The target is a bacterial WxL domain-containing protein.

Target sequence: MGNAYTLAVGPTVQPGAAGGGGLTQAIYYAKNILGAAANANTVTVRFSVAATYPDVRILEYSGLDRTNPLDVTAAAAGNSSTSDSGAVTTTNGNDLLVGGNMVWTITAGPGVGFTSRMITSPDGDIAEDQVVTSTGSYRATAPLSGAGPWVMQLVTFRAAGP

Starting nanobody, numbered sequentially like the target: QVQLVESGGGLVQPGGSLRLSCAASRSIYSITYVGWYRQAPGKERESVASHKVGRPPYYADSVKGRFTISRDNAKNTVYLQMNSLKPEDTAVYYCTTYESGEQGQSWGQGTQVTVSS

Predicted starting complex, target first:
Amino acid sequence: MGNAYTLAVGPTVQPGAAGGGGLTQAIYYAKNILGAAANANTVTVRFSVAATYPDVRILEYSGLDRTNPLDVTAAAAGNSSTSDSGAVTTTNGNDLLVGGNMVWTITAGPGVGFTSRMITSPDGDIAEDQVVTSTGSYRATAPLSGAGPWVMQLVTFRAAGP
Amino acid sequence: QVQLVESGGGLVQPGGSLRLSCAASRSIYSITYVGWYRQAPGKERESVASHKVGRPPYYADSVKGRFTISRDNAKNTVYLQMNSLKPEDTAVYYCTTYESGEQGQSWGQGTQVTVSS
Repeated sequence: MGNAYTLAVGPTVQPGAAGGGGLTQAIYYAKNILGAAANANTVTVRFSVAATYPDVRILEYSGLDRTNPLDVTAAAAGNSSTSDSGAVTTTNGNDLLVGGNMVWTITAGPGVGFTSRMITSPDGDIAEDQVVTSTGSYRATAPLSGAGPWVMQLVTFRAAGP
Repeated sequence: QVQLVESGGGLVQPGGSLRLSCAASRSIYSITYVGWYRQAPGKERESVASHKVGRPPYYADSVKGRFTISRDNAKNTVYLQMNSLKPEDTAVYYCTTYESGEQGQSWGQGTQVTVSS
């Protein structure tokens, strides 16, 4: 379909233990996506080196700023029972917040204020979102089934003007 | 929901071995995630070993090289082989599964492992 994708955040790395087991994630976006019939719009991800266990999640949104949709981002890695992007302050009053994690455990549900859009199988990774209507400090969180390694990223997008 | 029953815990000296078993109440062929978590007194529950279909097994740093997760689908059983046990491994060990399309995880009631001289 020819949609141009721009890196929003990442790659964010949880290096794992000596001998491997790390996690890596990045979020990209494309603006002003052309309309397509069902299954006519294909997203292809190519890696600069072979990925042993690649994973892709795709989300589509409308009603966002057509020129400069990306507001702010946050990312973190950790080893605990809650994945947490850390806080970032938005610059726009009306933003769409999109969070995504990558975990060795299973994500138990969305973080406070977020709606789960998917939790993958078998990986147990979440994609979640939240619409906010005030400029402020926000973070993406998602509880896990227990303590373990994770990456969590937050990307915020400006709503289209009134 | 699948019912899970752990067994094989007990008291063992440092350096010893135990094999934990987790019997499932039904076929585990469709189960995409199996795992062992542990919880020591005063600590949060942590993932010790797990296996997601299509991925290599995960092991916590504290147990890598000493513990091995496996499963026998014909016997509907998940195993945790624990070698070179240390006092720090003392905990209640829980078996868990996660199945696509059923929402959420299933947990056993736990089996105590105590490593002390």

All structures and binding effects described here are computer predictions, not measurements.

The first variant, Pro56Tyr/Tyr98Phe, ranks lower than the starting design. Binder Pro56 in CDR2 rests against target Tyr53, and binder Tyr98 in CDR3 against target Ile106. One edit adds bulk and the other removes a hydroxyl, but the variant has no reliable pose to show which matters.

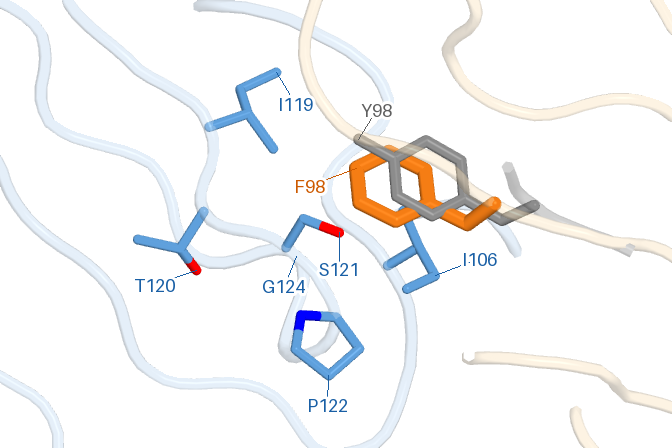
Tyr98Phe near target Ile106, Thr120 and Pro122, with the old side chain gray, the new one orange and target residues blue. Throughout, dashed lines are the polar contacts of just the one model drawn; the text counts only contacts that most of the models share.

With Lys52Ile/Tyr98Gly, predicted affinity is far lower. Lys52 in CDR2 hydrogen-bonds to the backbone of target Val103, Trp104, Thr105 and Asp123, which an isoleucine side chain cannot do, while glycine removes the ring that meets target Ile106. Either loss could be costly, and no dependable pose emerges.

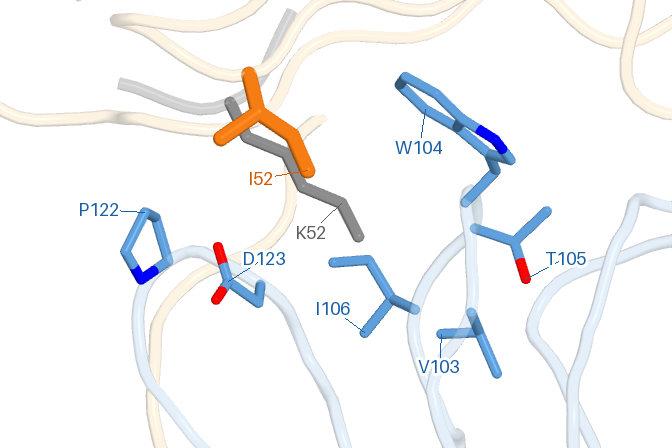
Lys52Ile beside target Val103, Trp104, Thr105 and Asp123.

Tyr33Val on its own is far inferior by the score. This CDR1 tyrosine lies against target Ile106. The variant's placement is uncertain, but valine is also hydrophobic, so the position probably needs something more, such as tyrosine's reach, ring or hydroxyl.

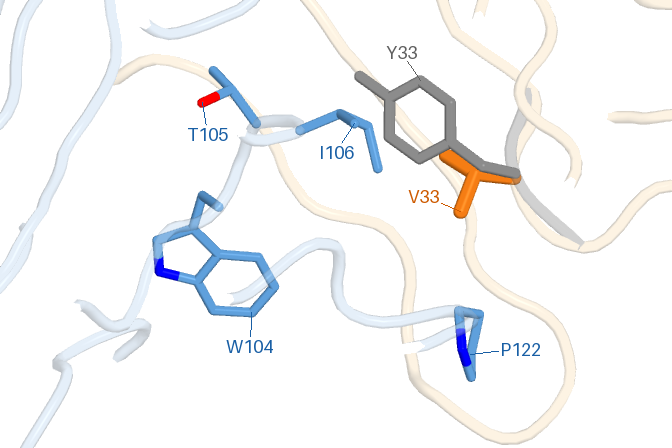
Tyr33Val, overlaid on the earlier design's pose, near target Trp104 and Ile106.

Ser50Thr ranks higher and becomes the working design. Either side chain at this CDR2 position only grazes target Trp104. The gains are nearby: binder Ser47 adds a hydrogen bond to the backbone of target Ala147, and binder Tyr58 meets target Gly20 and Gly21. The extra methyl may help settle these neighbors.

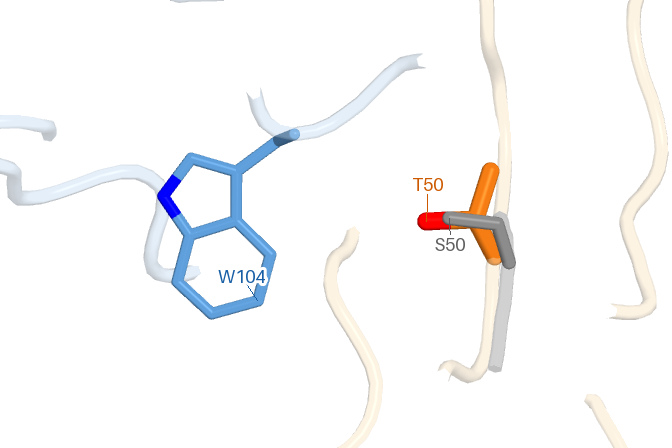
Ser50Thr next to target Trp104.

Predicted affinity falls a long way with Tyr33Val/Lys52Arg/Pro56Trp, and the model cannot place the binder with confidence. Arginine keeps the charge at 52 but changes the shape of the hydrogen-bonding group, and tryptophan adds bulk beside target Tyr53. Since Tyr33Val was already damaging alone, this says little about either.

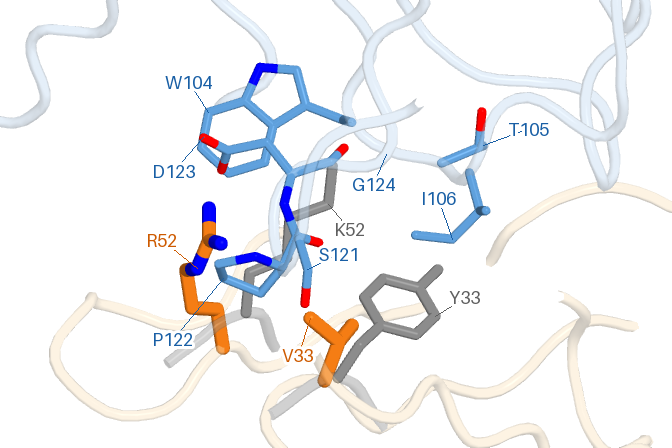
Lys52Arg and Tyr33Val, overlaid on the earlier design's pose, near target Trp104, Ile106 and Asp123.

Pro56Gly/Pro57Thr is superior by the score, and both edits carry forward. The new CDR2 residues hardly touch the target, but their neighbor Arg55 leaves target Tyr53, forms a salt bridge with target Asp55, packs against Met102 and hydrogen-bonds to the Val103 backbone. Binder Lys52 loses target Pro122, and binder Tyr58 loses target Gly20. Removing two rigid prolines plausibly lets the loop seat its arginine better, though their separate effects are unknown.

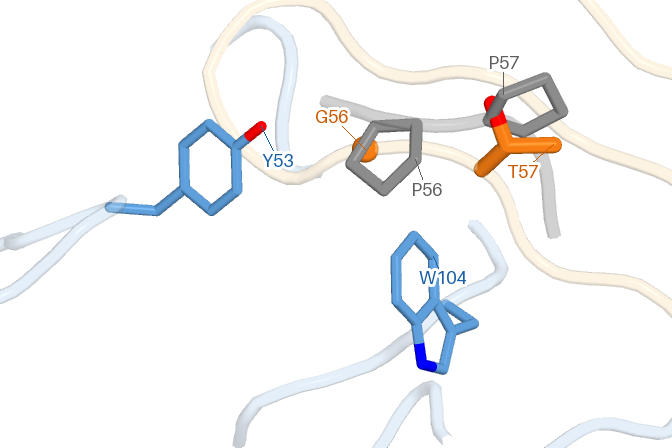
Pro56Gly/Pro57Thr near target Tyr53 and Trp104.

Tyr33Ile/Gly56Asp ranks far below the working design. Binder Ile33 still reaches target Ile106 and adds Pro122, while binder Asp56 hydrogen-bonds to target Tyr53. However, binder Arg55 returns to Tyr53 and loses target Asp55 and Met102. The displaced arginine, the missing tyrosine or both may outweigh the new contacts.

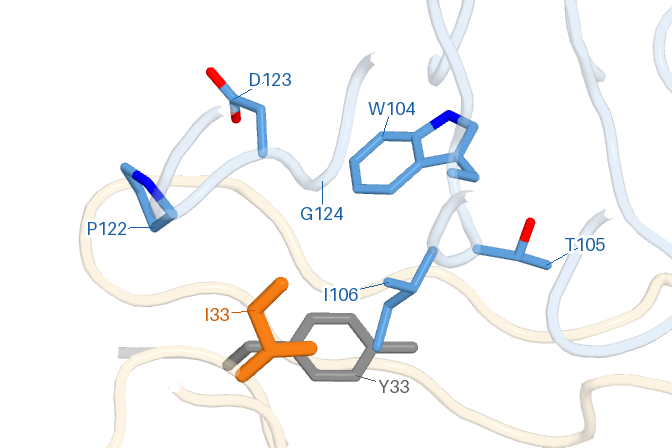
Tyr33Ile beside target Ile106 and Pro122.

For Tyr33Phe/Thr50Ile/Tyr58Ser, predicted affinity is much lower. Binder Phe33 keeps the contact with target Ile106, and Ile50 now presses on target Thr105. Shrinking Tyr58 in CDR2 keeps target Trp104 but gives up Pro149, a good partner for an aromatic ring. Binder Lys52 also loses its packing on Trp104, and Arg55 leaves target Met102 and Val103, so no single cause stands out.

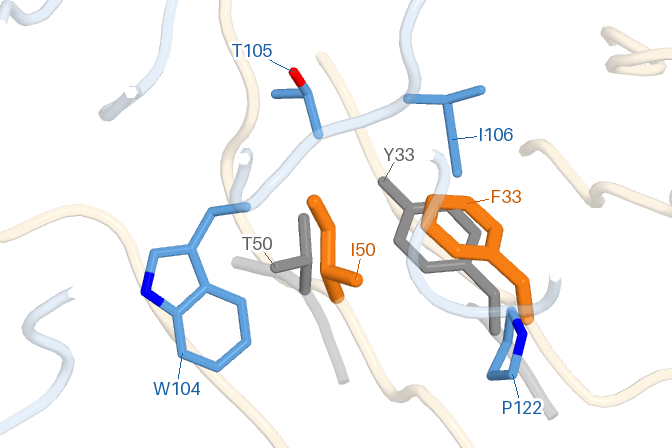
Tyr33Phe and Thr50Ile near target Trp104, Thr105 and Ile106.

By the score, Gly54Leu/Gly56Thr is far inferior. Binder Leu54 only brushes target Tyr53, as the glycine did, while Thr56 packs against target Tyr53 and Trp104. Binder Arg55, between the two edits, loses target Asp55, Met102 and the Val103 backbone. Replacing both flanking glycines may restrict the loop shape it needs.

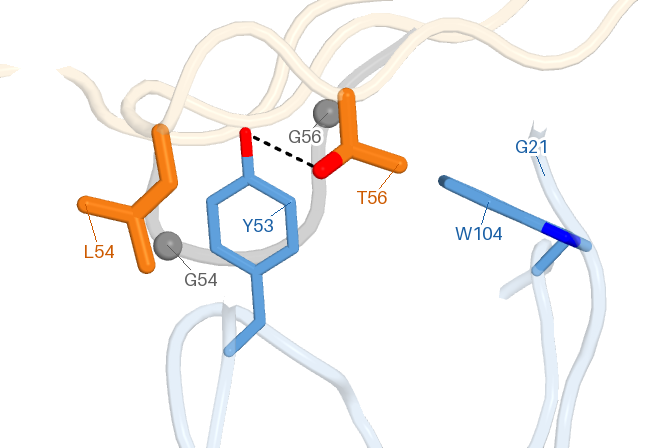
Gly54Leu/Gly56Thr beside target Tyr53 and Trp104.

Thr32Ile/Tyr58Lys/Tyr98Arg ranks much lower. In CDR1, Ile32 touches target Pro122 as threonine did, while Lys58 loses target Pro149. In the working design, binder Tyr98 spreads across target Ile106, Ser121, Pro122 and Gly124 and hydrogen-bonds to the Thr120 backbone; arginine keeps only Ile106 and that bond. Flexible, charged chains seem poor substitutes for these rings, although binder Arg55 also loses target Asp55 and Met102.

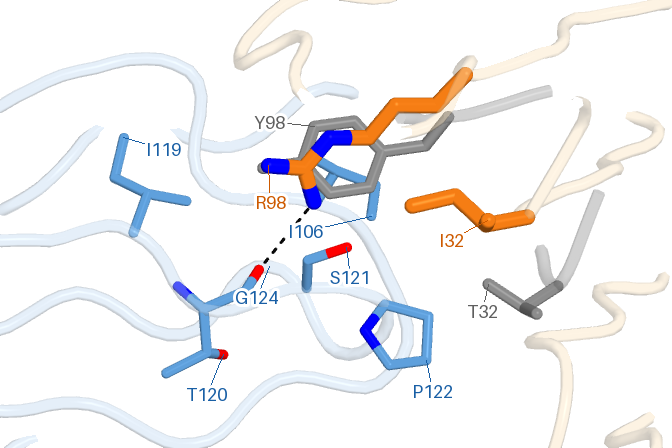
Tyr98Arg and Thr32Ile near target Ile106, Thr120, Ser121 and Pro122.

Glu102Thr leaves predicted affinity about the same and is not kept. Neither side chain at this CDR3 position has a lasting target contact, which may be why the charge is dispensable. Binder Tyr98 loses target Gly124 at no evident cost.

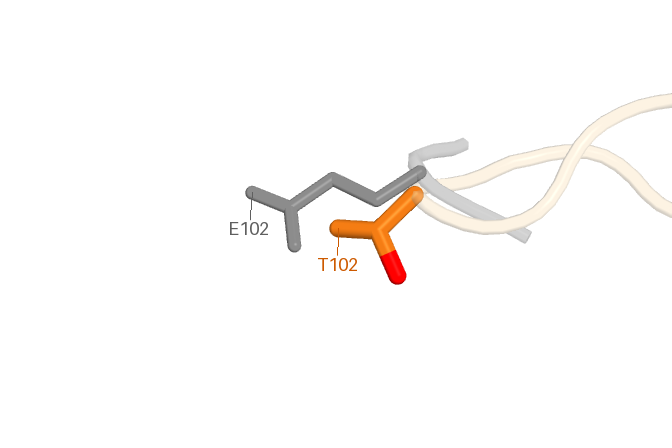
Glu102Thr, with no target residue close enough to draw.

The variant Lys52Met/Arg55Ile/Tyr98Asn is inferior by the score. Binder Met52 still packs on target Trp104 and Asp123 but loses lysine's backbone hydrogen bonds. Ile55 turns to target Tyr53, abandoning the salt bridges to target Asp55, Asp123 and Asp125. Binder Asn98 covers less surface than tyrosine, though it bonds to the target Pro122 backbone. Hydrophobic packing apparently does not replace the polar network, but the three edits cannot be separated.

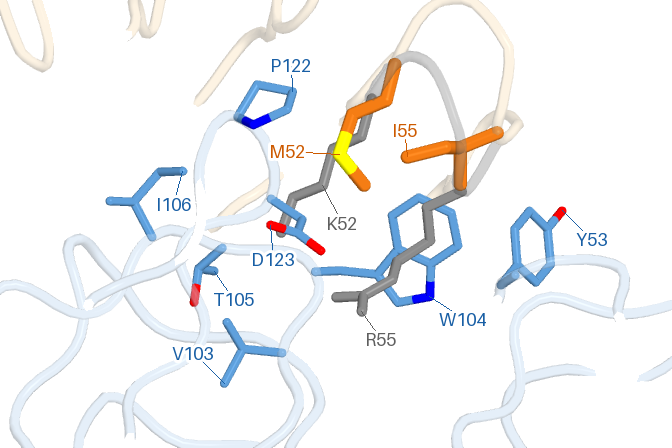
Arg55Ile and Lys52Met among target Tyr53, Val103, Trp104 and Asp123.

Gly54Asp ranks about level with the working design, which stays unchanged. The aspartate gains packing on target Pro122 but brings a negative charge close to target Asp123, and the two effects may cancel.

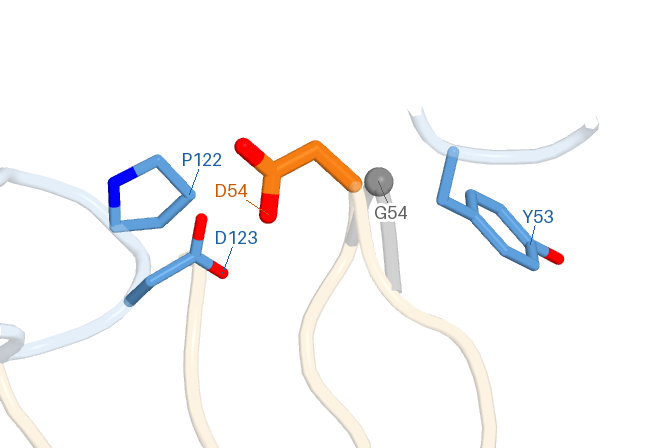
Gly54Asp near target Pro122 and Asp123.

With Gln103Val, predicted affinity is essentially unchanged, so the edit is set aside. This CDR3 position makes no persistent target contact before or after. Binder Tyr98 again slips off target Gly124, apparently harmlessly.

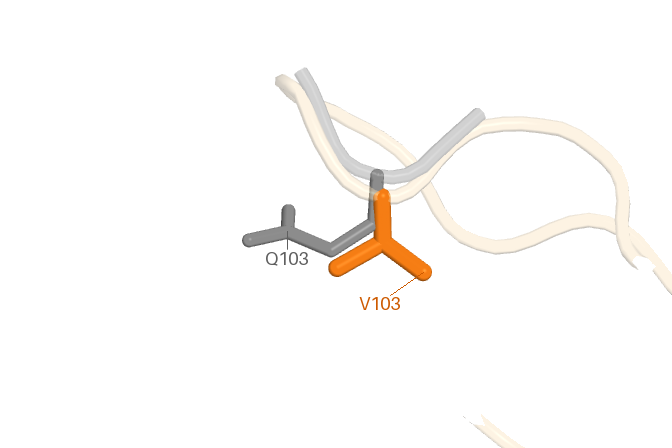
Gln103Val, with no target residue near enough to show.

Gly56Val/Ser100Thr ranks lower. In CDR3, Thr100 touches target Ser121 just as serine did. Binder Val56 gains target Tyr53 and Trp104, but binder Arg55 shifts toward Tyr53 and loses target Met102, Val103 and Asp125. Once more, a side chain at 56 comes with a displaced arginine, the likelier source of the drop.

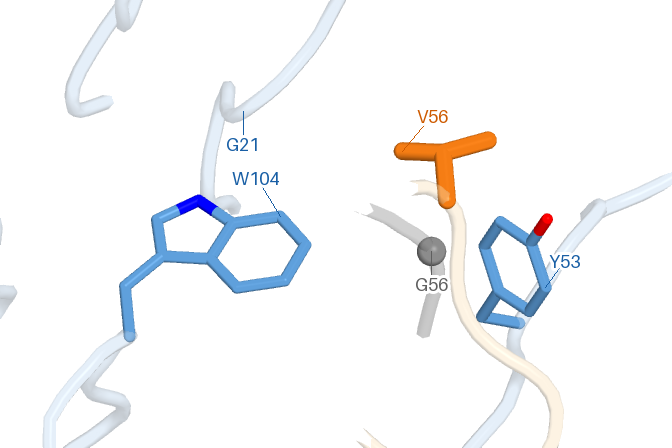
Gly56Val against target Tyr53 and Trp104.

Predicted affinity is far lower for Thr50Phe/Ser100Thr. Binder Thr100 now only skims target Ser121. Phe50 reaches target Thr105, while the binder's framework Tyr37 loses Thr105 and its packing and hydrogen bond with target Ser145, bonding to the Ala147 backbone instead. The large ring may crowd Tyr37 out of place, though it was not tried alone.

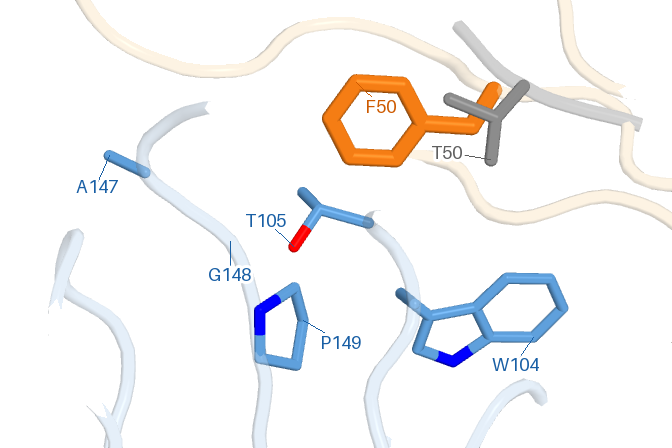
Thr50Phe near target Trp104, Thr105 and Ala147.

Thr32Gly/Gly54Asp/Gln103Val is superior by the score and becomes the working design. Binder Gly32 nearly lets go of target Pro122, while binder Asp54 packs against it despite lying near the like charges of target Asp55 and Asp123. Binder Val103 stays clear of the target. The latter two edits were each neutral alone, which points to Thr32Gly or to the combination, but the contacts do not explain the gain.

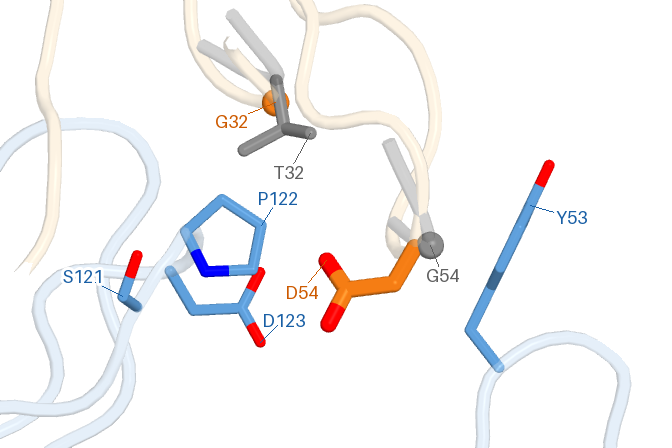
Gly54Asp and Thr32Gly near target Ser121, Pro122 and Asp123.

Gly56Tyr ranks lower than this working design. The ring packs on target Thr52 and Tyr53, and binder Lys52 gains a salt bridge to target Asp123. In exchange, Lys52 loses its hydrogen bonds to the backbone of target Trp104 and Thr105, and binder Thr50 loses its own to Trp104. This single edit suggests that preserving those bonds is worth more than extra packing at 56.

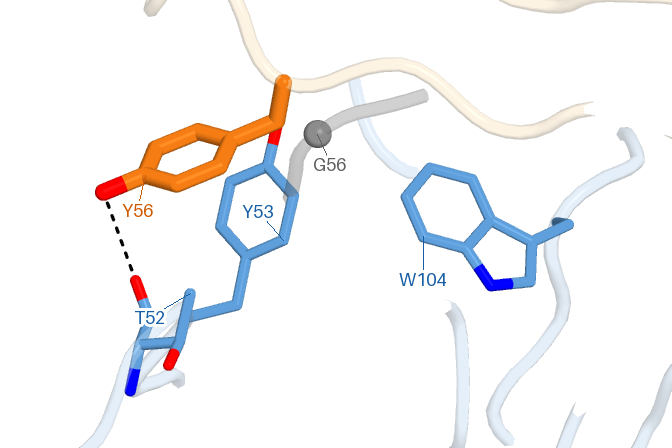
Gly56Tyr beside target Thr52, Tyr53 and Trp104.

The best design overall carries Thr32Gly/Ser50Thr/Gly54Asp/Pro56Gly/Pro57Thr/Gln103Val. It ranks far higher than the start, and its predicted interface is moderately confident.

Final sequence: QVQLVESGGGLVQPGGSLRLSCAASRSIYSIGYVGWYRQAPGKERESVATHKVDRGTYYADSVKGRFTISRDNAKNTVYLQMNSLKPEDTAVYYCTTYESGEVGQSWGQGTQVTVSS

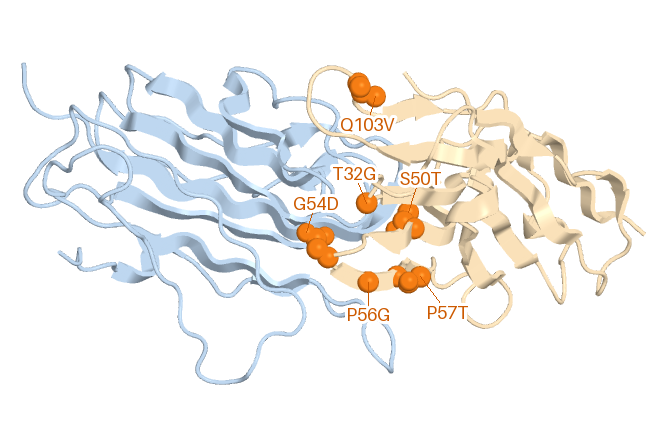
The final complex, with the target pale blue, the binder pale orange and side chains that differ from the start as orange spheres.

For this target, the predictions favor two positive CDR2 side chains: Lys52 to bond with the target backbone at Val103, Trp104, Thr105 and Asp123, and Arg55 to pair with target Asp55, Asp123 and Asp125. They are best supported by a small threonine at binder position 50 and a proline-free Gly56 and Thr57.

The models also favor tyrosines on the nonpolar patches: binder Tyr33 on target Ile106, Tyr58 on target Trp104 and Pro149, and Tyr98 across target Ile106 and Pro122. Of these, only Tyr33 was tested alone. Binder framework residues Tyr37, Glu44, Arg45, Ser47 and Trp107 hold the target stretch from Ser145 to Ala147 and were never edited, while binder positions 102 and 103 appear tolerant.

The predictions argue against replacing those tyrosines, removing the charges at 52 and 55, putting a large hydrophobic group at 50, or adding a side chain at 56, where new contacts repeatedly come at the expense of the bonds made by Lys52 or Arg55.